# A nanobody against a MafI family immunity protein

The starting design was a 124-residue nanobody (VHH), modeled against a MafI family immunity protein from Hafnia, whose sequence here may cover only one domain. All structures were computed, and each statement about binding is a prediction drawn from the modeled interface, not a measurement.

Target sequence: MNIKYQEIENHLSSLLKALEQIFSSSEIAEVHEFIDYGEYGCALDTVMDIITDENKIINNYVLTKIINIYIIMDLDFDIARNKLSKYIIE

Starting nanobody: QVQLQESGGGLVQAGESLRLSCAASGGTSSLYSMGWFRQAPGKEREFVASIAVDRPEGYAMDFVKGRFTISRDNSKNTLYLQMNSLKPEDTAVYYCAAATGFGGGRRPDSYDYWGQGTQVTVSS

Predicted complex (target, then binder):
């Protein structure tokens, strides 16, 4: 496995652990399935969609983990910050 | 530049099968993920299935899981969608899409390259 892909998987797993008290077990399993197929962009999209579609409330710790994944995947992390801004309790 | 061309669409009856093909050409060495989307009249493009180029199996959404199988022939740079047990609600234009780097996703804007689409029509 490419070392960069392993880094992405480790960050996604850490994010899912932080989400265990917020997401249902089926929502966690859906994200894990994309990770297992190597579809890291789909996994991240699924996290973002679950938060916004199910009106999940997150804290800054979870937000930071999401932003770090955007950064290591060379994605525009301002998209994540803007999209999640109304779902955060500081 | 990557170019994608779909083929294999057509008119079939419910319960029949079709196999869609997507030939990729150009600078394909940078591709990470390829996938299929579909767009029914009056609807937005819908993610159907994707496969990472370094994985033996691809992912398909629940609404088609067990009926559609995505696969890739790396030697021919060709993506396939085997569509079994077709239903009238599967009627749509099917698009091949490709993403570079760590790209890809469930959203159309996650893909850098698109084919022209192939029409699939399933009559009852």
């Amino acid at each position: 496995m490419n070392i960069k892909y392993q880094e992405i998987e480790n960050h996604l797993s850490s994010l899912l652990k932080a989400l265990e008290q917020i997401f249902s077990s089926s929502e966690i399993a859906e994200v894990h399935e994309f990770i297992d197929y190597g579809e890291y962009g789909c996994a991240l999209d699924t996290v973002m969609d679950i938060i916004t579609d199910e009106n999940k409330i997150i804290n800054n710790y979870v937000l930071t983990k999401i932003i770090n994944i955007y950064i290591i995947m060379d994605l525009d992390f301002d998209i994540a910050r803007n999209k999640l801004s109304k779902y955060i309790i500081e | 530049q990557v170019q994608l061309q779909e083929s294999g669409g057509g008119l079939v009856q419910a319960g029949e099968s079709l196999r869609l093909s997507c030939a990729a050409s150009g600078g394909t060495s940078s591709l990470y993920s390829m996938g299929w989307f579909r767009q029914a009249p009056g609807k937005e493009r819908e993610f159907v299935a994707s496969i990472a180029v370094d994985r033996p199996e691809g992912y398909a959404m629940d609404f088609v899981k067990g009926r559609f199988t995505i696969s890739r022939d790396n030697s021919k740079n060709t993506l396939y969608l085997q569509m079994n047990s077709l239903k009238p609600e599967d009627t749509a234009v099917y698009y091949c899409a490709a993403a570079t780097g760590f790209g890809g996703g469930r959203r159309p804007d996650s893909y850098d390259y698109w084919g022209q689409g192939t029409q699939v029509t399933v009559s009852s």

Residues are numbered sequentially along each chain, not by an antibody scheme.

The nanobody sat on an acidic, mostly helical surface, around the target's short Gly38–Glu39 loop. Target Glu39 formed hydrogen bonds with the binder's Ser33 and Ser50 and with the backbone of Ile51 and Ala52. Nearby, binder Tyr32, Arg55, Glu57 and Tyr59 covered a stretch that included target Tyr37 and Tyr40. From CDR3, Phe102 rested against target Lys4, Tyr5, Ile8 and Met73, while Arg106 and Arg107 faced a group of carboxylates. The framework also took part, with Phe47 against target Phe34 and Cys42, and Lys65 paired with target Glu33.

Each variant was compared with the template, meaning the best design up to that point.

## G101D

With G101D in CDR3, predicted binding was essentially unchanged. The glycine had made no consistent contact, and the aspartate only grazed target Tyr5. The position seemed to have room for a side chain but little for an acid to pair with. The template was kept.

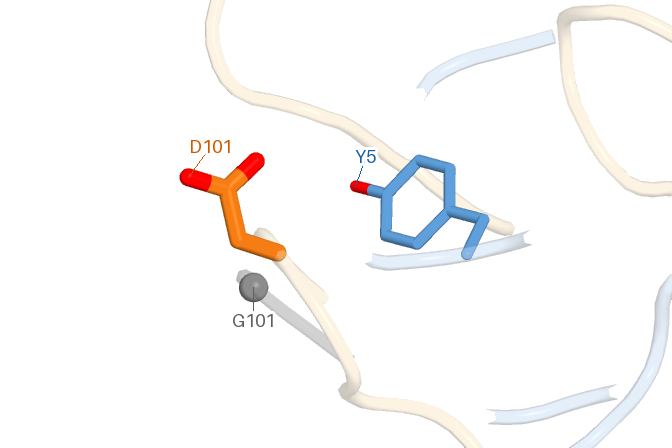
G101D beside target Tyr5, with the old residue in gray, the new side chain in orange and the target in blue. Each close-up shows one of several predicted models, with close polar atoms joined by dashes; some don't hold up in repeat predictions, and the text doesn't count them.

## R106W

The CDR3 mutation R106W reduced predicted binding and was dropped. Arg106 had lain along target Phe34, Cys42 and Asp45, forming a salt bridge with Glu30 and a hydrogen bond with Thr46. Tryptophan kept the backbone hydrogen bond to Asp45 and packed against Cys42, Asp45 and Asp49, but lost Glu30, Thr46 and Phe34. Binder Phe47 also came away from Phe34. A bulky, neutral ring was probably a poor substitute for a flexible cation on this acidic patch.

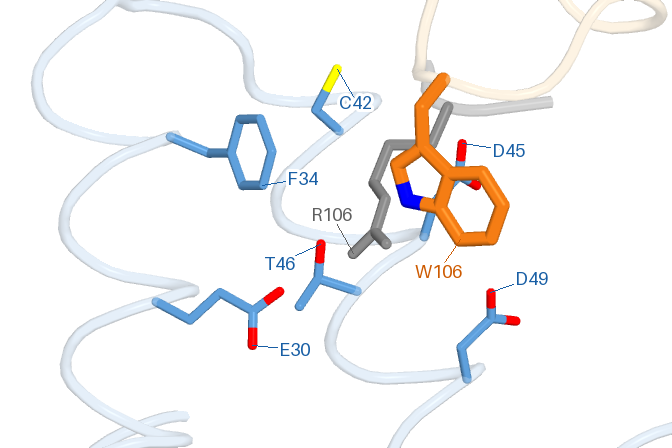
R106W with target Glu30, Phe34, Cys42, Asp45, Thr46 and Asp49.

## R107N and S110K

Together, R107N and S110K in CDR3 were predicted to be harmless, with no clear gain. Arg107 had formed salt bridges with target Asp45 and Asp49, though close to the positive charge of target Lys83. Asn107 made no lasting contact, while Lys110 paired with Asp45, which the serine had only brushed. Elsewhere, binder Tyr32 gained a hydrogen bond to the target's Tyr40 backbone, and a few contacts lapsed, including the backbone bond from Arg106 to Asp45. The new ion pair may have offset the losses. Neither mutation was carried forward.

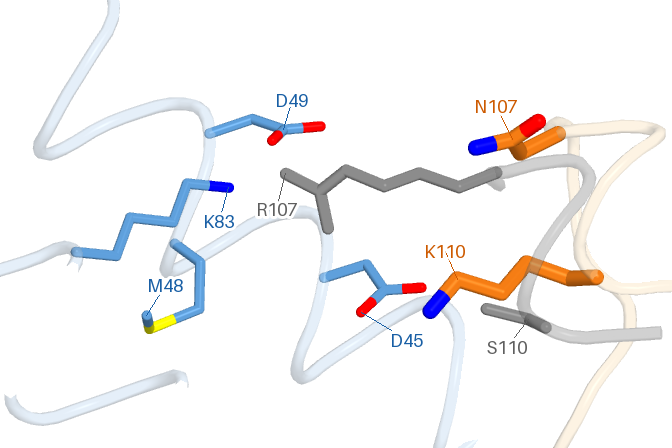
R107N and S110K with target Asp45, Met48, Asp49 and Lys83.

## G58S

Predicted binding was much weaker with G58S in CDR2. Gly58 had only lightly touched target Tyr37, and the serine variant could not be placed on the target with confidence, so contacts did not explain the loss. Glycine may have been needed for a tight fit or for a backbone shape that other residues adopt poorly. It stayed in the template.

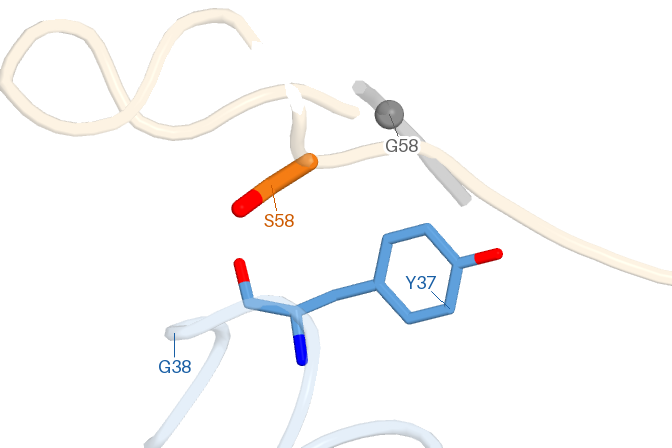
G58S laid onto the template's pose, with target Tyr37 and Gly38.

## G105D

G105D, in CDR3, was predicted to destabilize the complex and was not kept. Gly105 had skimmed target Gly41, Cys42 and Asp45, and the variant had no reliable pose. Adding a side chain so near the surface may have caused crowding, possibly compounded by repulsion from Asp45.

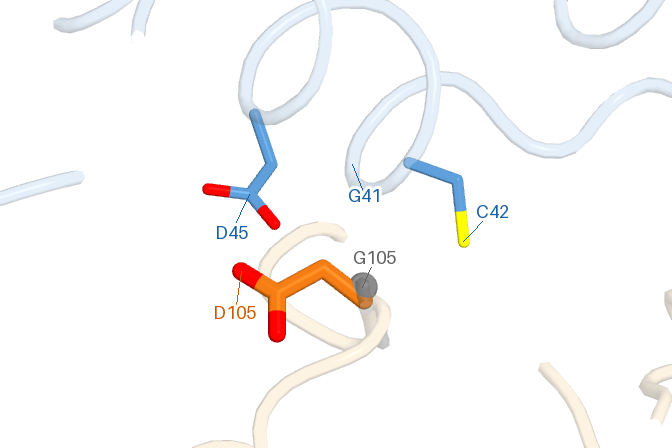
G105D with target Gly41, Cys42 and Asp45.

## G105N

G105N gave weaker predicted binding. Unlike the glycine, asparagine packed against target Asp45 and hydrogen-bonded to it, and binder Tyr32 gained a bond to the target's Tyr40 backbone. However, the neighboring Arg106 lost its hydrogen bonds to Asp45 and Thr46. Since a neutral side chain also did poorly, charge alone could not account for the preference here, and space or loop shape seemed more likely. Gly105 was retained.

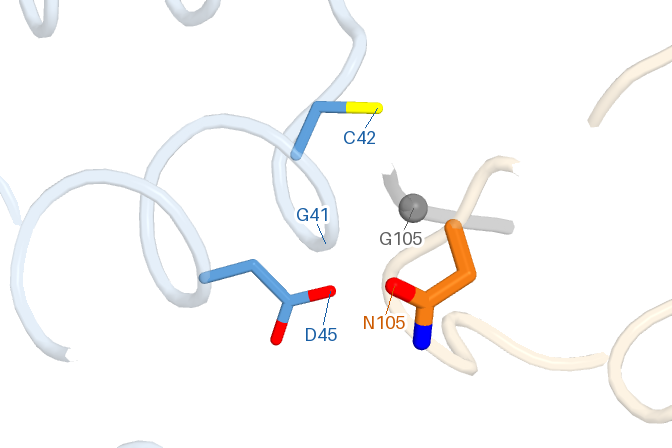
G105N with target Gly41, Cys42 and Asp45.

## R55D

R55D in CDR2 sharply reduced predicted binding. Arg55 had stretched over target Tyr37 and Gly38, hydrogen-bonded to Tyr40 and formed a salt bridge with Glu9. The variant yielded no trustworthy pose. Aspartate presumably lacked the reach for those contacts, and its charge opposed that of Glu9. The template stayed as it was.

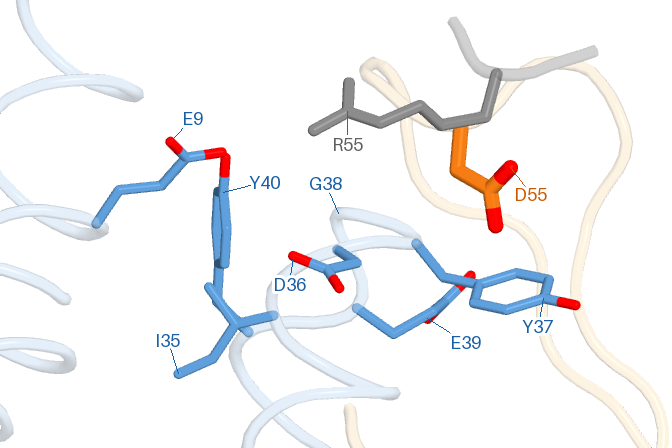
R55D with target Glu9 and the stretch from Ile35 to Tyr40.

## R55K and R106V

The combination of R55K and R106V was predicted to be harmful and was set aside. Lys55 still lay against target Tyr37 and Gly38, but missed Glu9 and Tyr40, suggesting that positive charge alone did not reproduce arginine's reach and bonding. Val106 kept the backbone bond to Asp45 and the packing against Cys42 and Asp45, while losing Glu30, Phe34 and Thr46. Both sites gave up polar contacts, so the decline could not be assigned to either one.

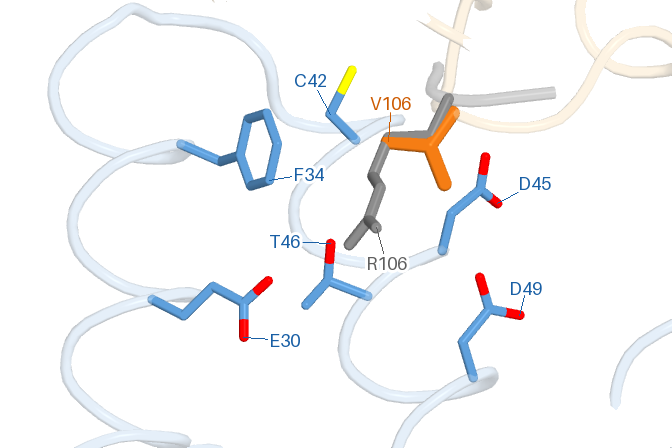
R106V with target Glu30, Phe34, Cys42, Asp45, Thr46 and Asp49.

## R55N

For R55N, predicted binding was far weaker, and the model could not settle on a pose. Asparagine carries no negative charge, so repulsion was unlikely to be the whole explanation for the R55D result. Both short residues probably suffered from losing the long, cationic side chain that spanned target Tyr37 and Glu9. Arg55 was kept.

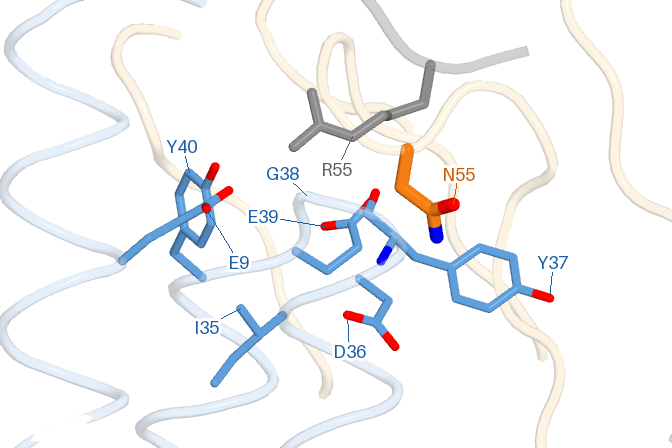
R55N laid onto the template's pose, with target Glu9 and Ile35 through Tyr40.

## D54N

D54N in CDR2 left predicted binding about the same. Asparagine sat more closely against target Tyr5 than aspartate had. Binder Arg55 gained a hydrogen bond to the backbone of target Ile35, while binder Phe47 lost contact with target Phe34. The negative charge at position 54 appeared to matter little, and the mutation was not adopted.

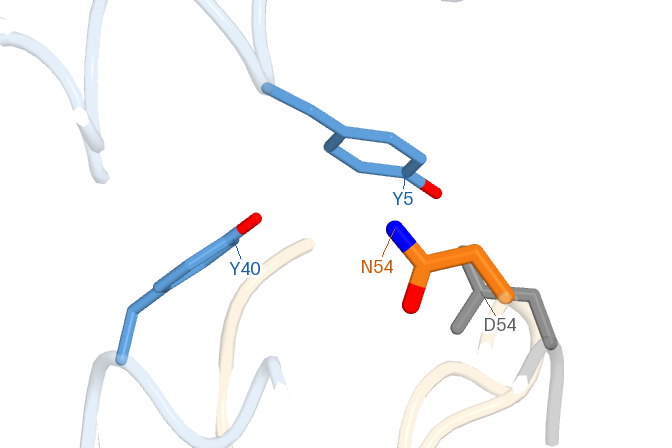
D54N with target Tyr5 and Tyr40.

## E57D

Predicted binding was effectively unchanged by E57D in CDR2. Glutamate had rested against target Tyr37, whereas the shorter aspartate scarcely reached it. That packing apparently contributed little, and the template kept Glu57.

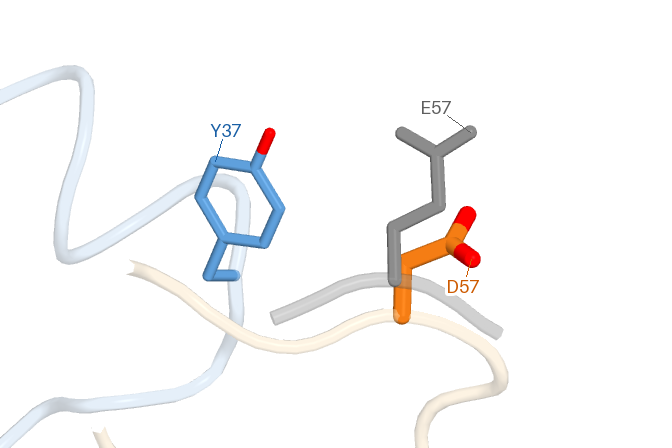
E57D beside target Tyr37.

## S29F and Y32R

The CDR1 pair S29F and Y32R improved predicted binding and became the new template. Position 29 made no stable contact as either serine or phenylalanine. Arg32 preserved the tyrosine's packing against target Tyr5 and its hydrogen bond to the Gly38 backbone, but no longer packed against Tyr40. The contacts offered no clear reason for the gain. Extra positive charge may have suited the acidic target, though an indirect effect of Phe29 on the loop was equally open.

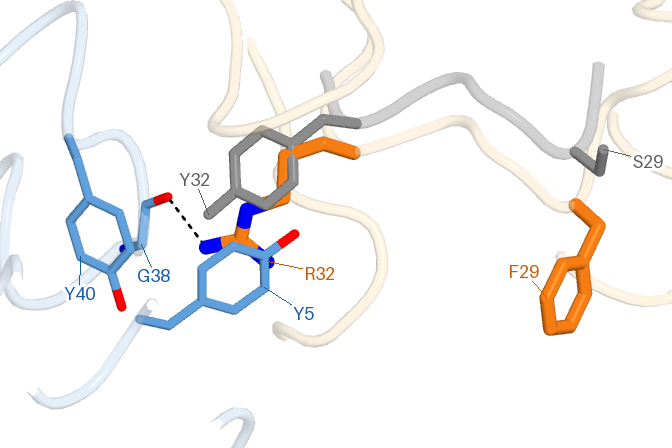
Y32R and S29F with target Tyr5, Gly38 and Tyr40.

## R106K

R106K was predicted to stabilize the complex and was carried forward. In this template, Arg106 no longer formed its salt bridge with target Glu30. Lysine reproduced the remaining contacts, lying along Phe34, Cys42 and Asp45, with a backbone bond to Asp45 and a hydrogen bond to Thr46. Elsewhere, binder Phe102 gained contact with target Ile72, and binder Ser33 lost its bond to target Glu39. Unlike tryptophan or valine, lysine preserved a long, positive side chain, and its slimmer tip may have let CDR3 settle more closely.

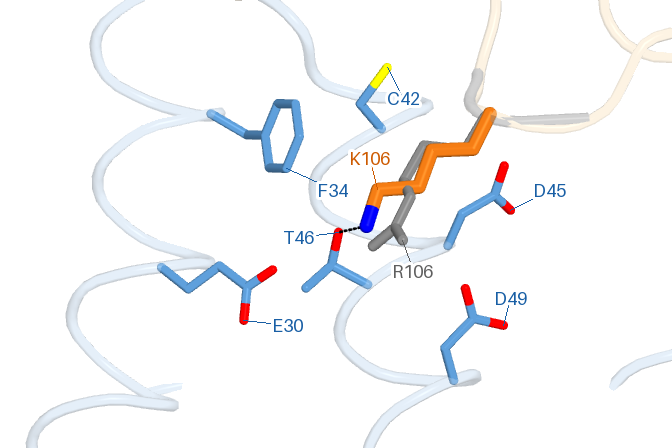
R106K with target Glu30, Phe34, Cys42, Asp45, Thr46 and Asp49.

## D54P and G103R

D54P in CDR2 and G103R in CDR3 together made predicted binding much weaker. Pro54 packed against target Tyr5, and Arg103 reached Leu75, where the glycine had only brushed Gly41. Binder Arg107 also gained packing against target Asp45. Against this, binder Ala52 lost target Gly38, Arg55 lost its bond to Tyr40, and Phe102 lost Ile72. Adding a proline or removing a glycine restricts a backbone, so either mutation could have distorted its loop. Both were discarded.

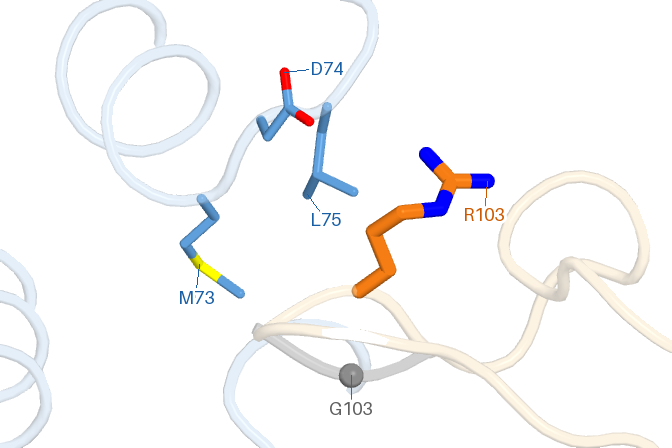
G103R with target Met73, Asp74 and Leu75, with the previous binder laid onto the new pose.

## S50A and P56K

Predicted binding was stronger with S50A and P56K in CDR2, and both entered the template. Ala50 packed against target Glu39 in place of the serine's hydrogen bond. Position 56 made no persistent contact before or after. Binder Gly104 gained a backbone-to-backbone hydrogen bond with target Cys42, while binder Arg55 lost its bond to Tyr40. A closer fit at Glu39, a more flexible loop or the added positive charge might each have helped, but the mutations were not tested separately.

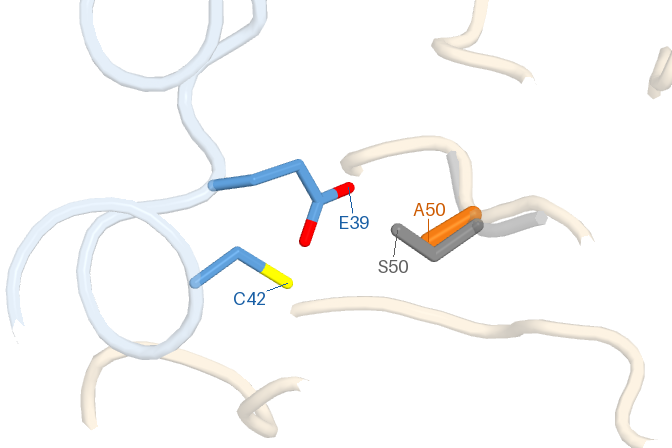
S50A with target Glu39 and Cys42.

## R32Y and K106R

R32Y and K106R, which restored the starting residues at both sites, greatly reduced predicted binding. Tyr32 held none of the arginine's contacts with target Tyr5 and Gly38. Arg106 regained the Glu30 salt bridge but left Phe34 and Cys42. Binder Asp54 and Arg107 picked up contacts with target Tyr5 and Asp45, respectively, yet binder residues 50 to 52 lost part of their grip on target Gly38 and Glu39. This suggested that the fit around that loop mattered more than the recovered salt bridge, although neither reversion could be blamed alone. The template kept Arg32 and Lys106.

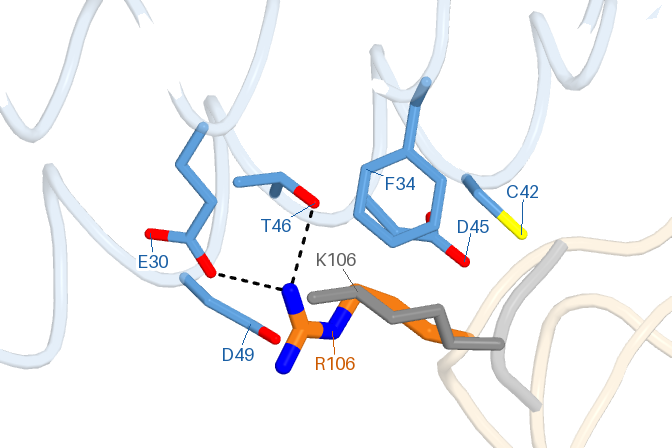
K106R with target Glu30, Phe34, Cys42, Asp45, Thr46 and Asp49.

## The final design

The best design carried S29F, Y32R, S50A, P56K and R106K. Its predicted binding was much stronger than that of the starting nanobody, and its interface was modeled with confidence.

Final sequence: QVQLQESGGGLVQAGESLRLSCAASGGTFSLRSMGWFRQAPGKEREFVAAIAVDRKEGYAMDFVKGRFTISRDNSKNTLYLQMNSLKPEDTAVYYCAAATGFGGGKRPDSYDYWGQGTQVTVSS

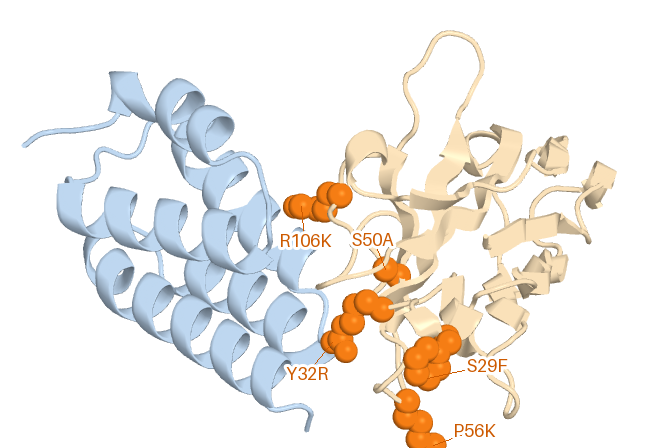
The final complex, with the target in pale blue, the binder in pale orange and the side chains that differ from the start as orange spheres.

## What the predictions favored

The predictions favored a binder that held the target's Gly38–Glu39 loop closely, using small residues at 50 and 52 and backbone hydrogen bonds from Ile51 and Ala52. Long, positive side chains suited the surrounding surface. Arginine was preferred at 55, reaching across target Tyr37 to Glu9, and lysine at 106, lying along target Phe34, Cys42, Asp45 and Thr46. Arg32, against target Tyr5 and Gly38, belonged to the favored combination but was never tested alone.

Binder Phe102 supplied aromatic packing around target Tyr5, Ile8, Ile72 and Met73, and Tyr59 did so at Phe34 and Tyr37. These residues, like Phe47 and the Lys65 salt bridge to target Glu33, stayed in the interface without being varied. The conservative changes at 54 and 57 and the aspartate at 101 made little predicted difference.

The models disfavored short side chains at 55, a bulky neutral ring at 106, the tested replacements for Gly58 and Gly105, and Pro54 combined with Arg103. New contacts were generally not predicted to pay off when they came at the expense of the existing fit of CDR2 and CDR3.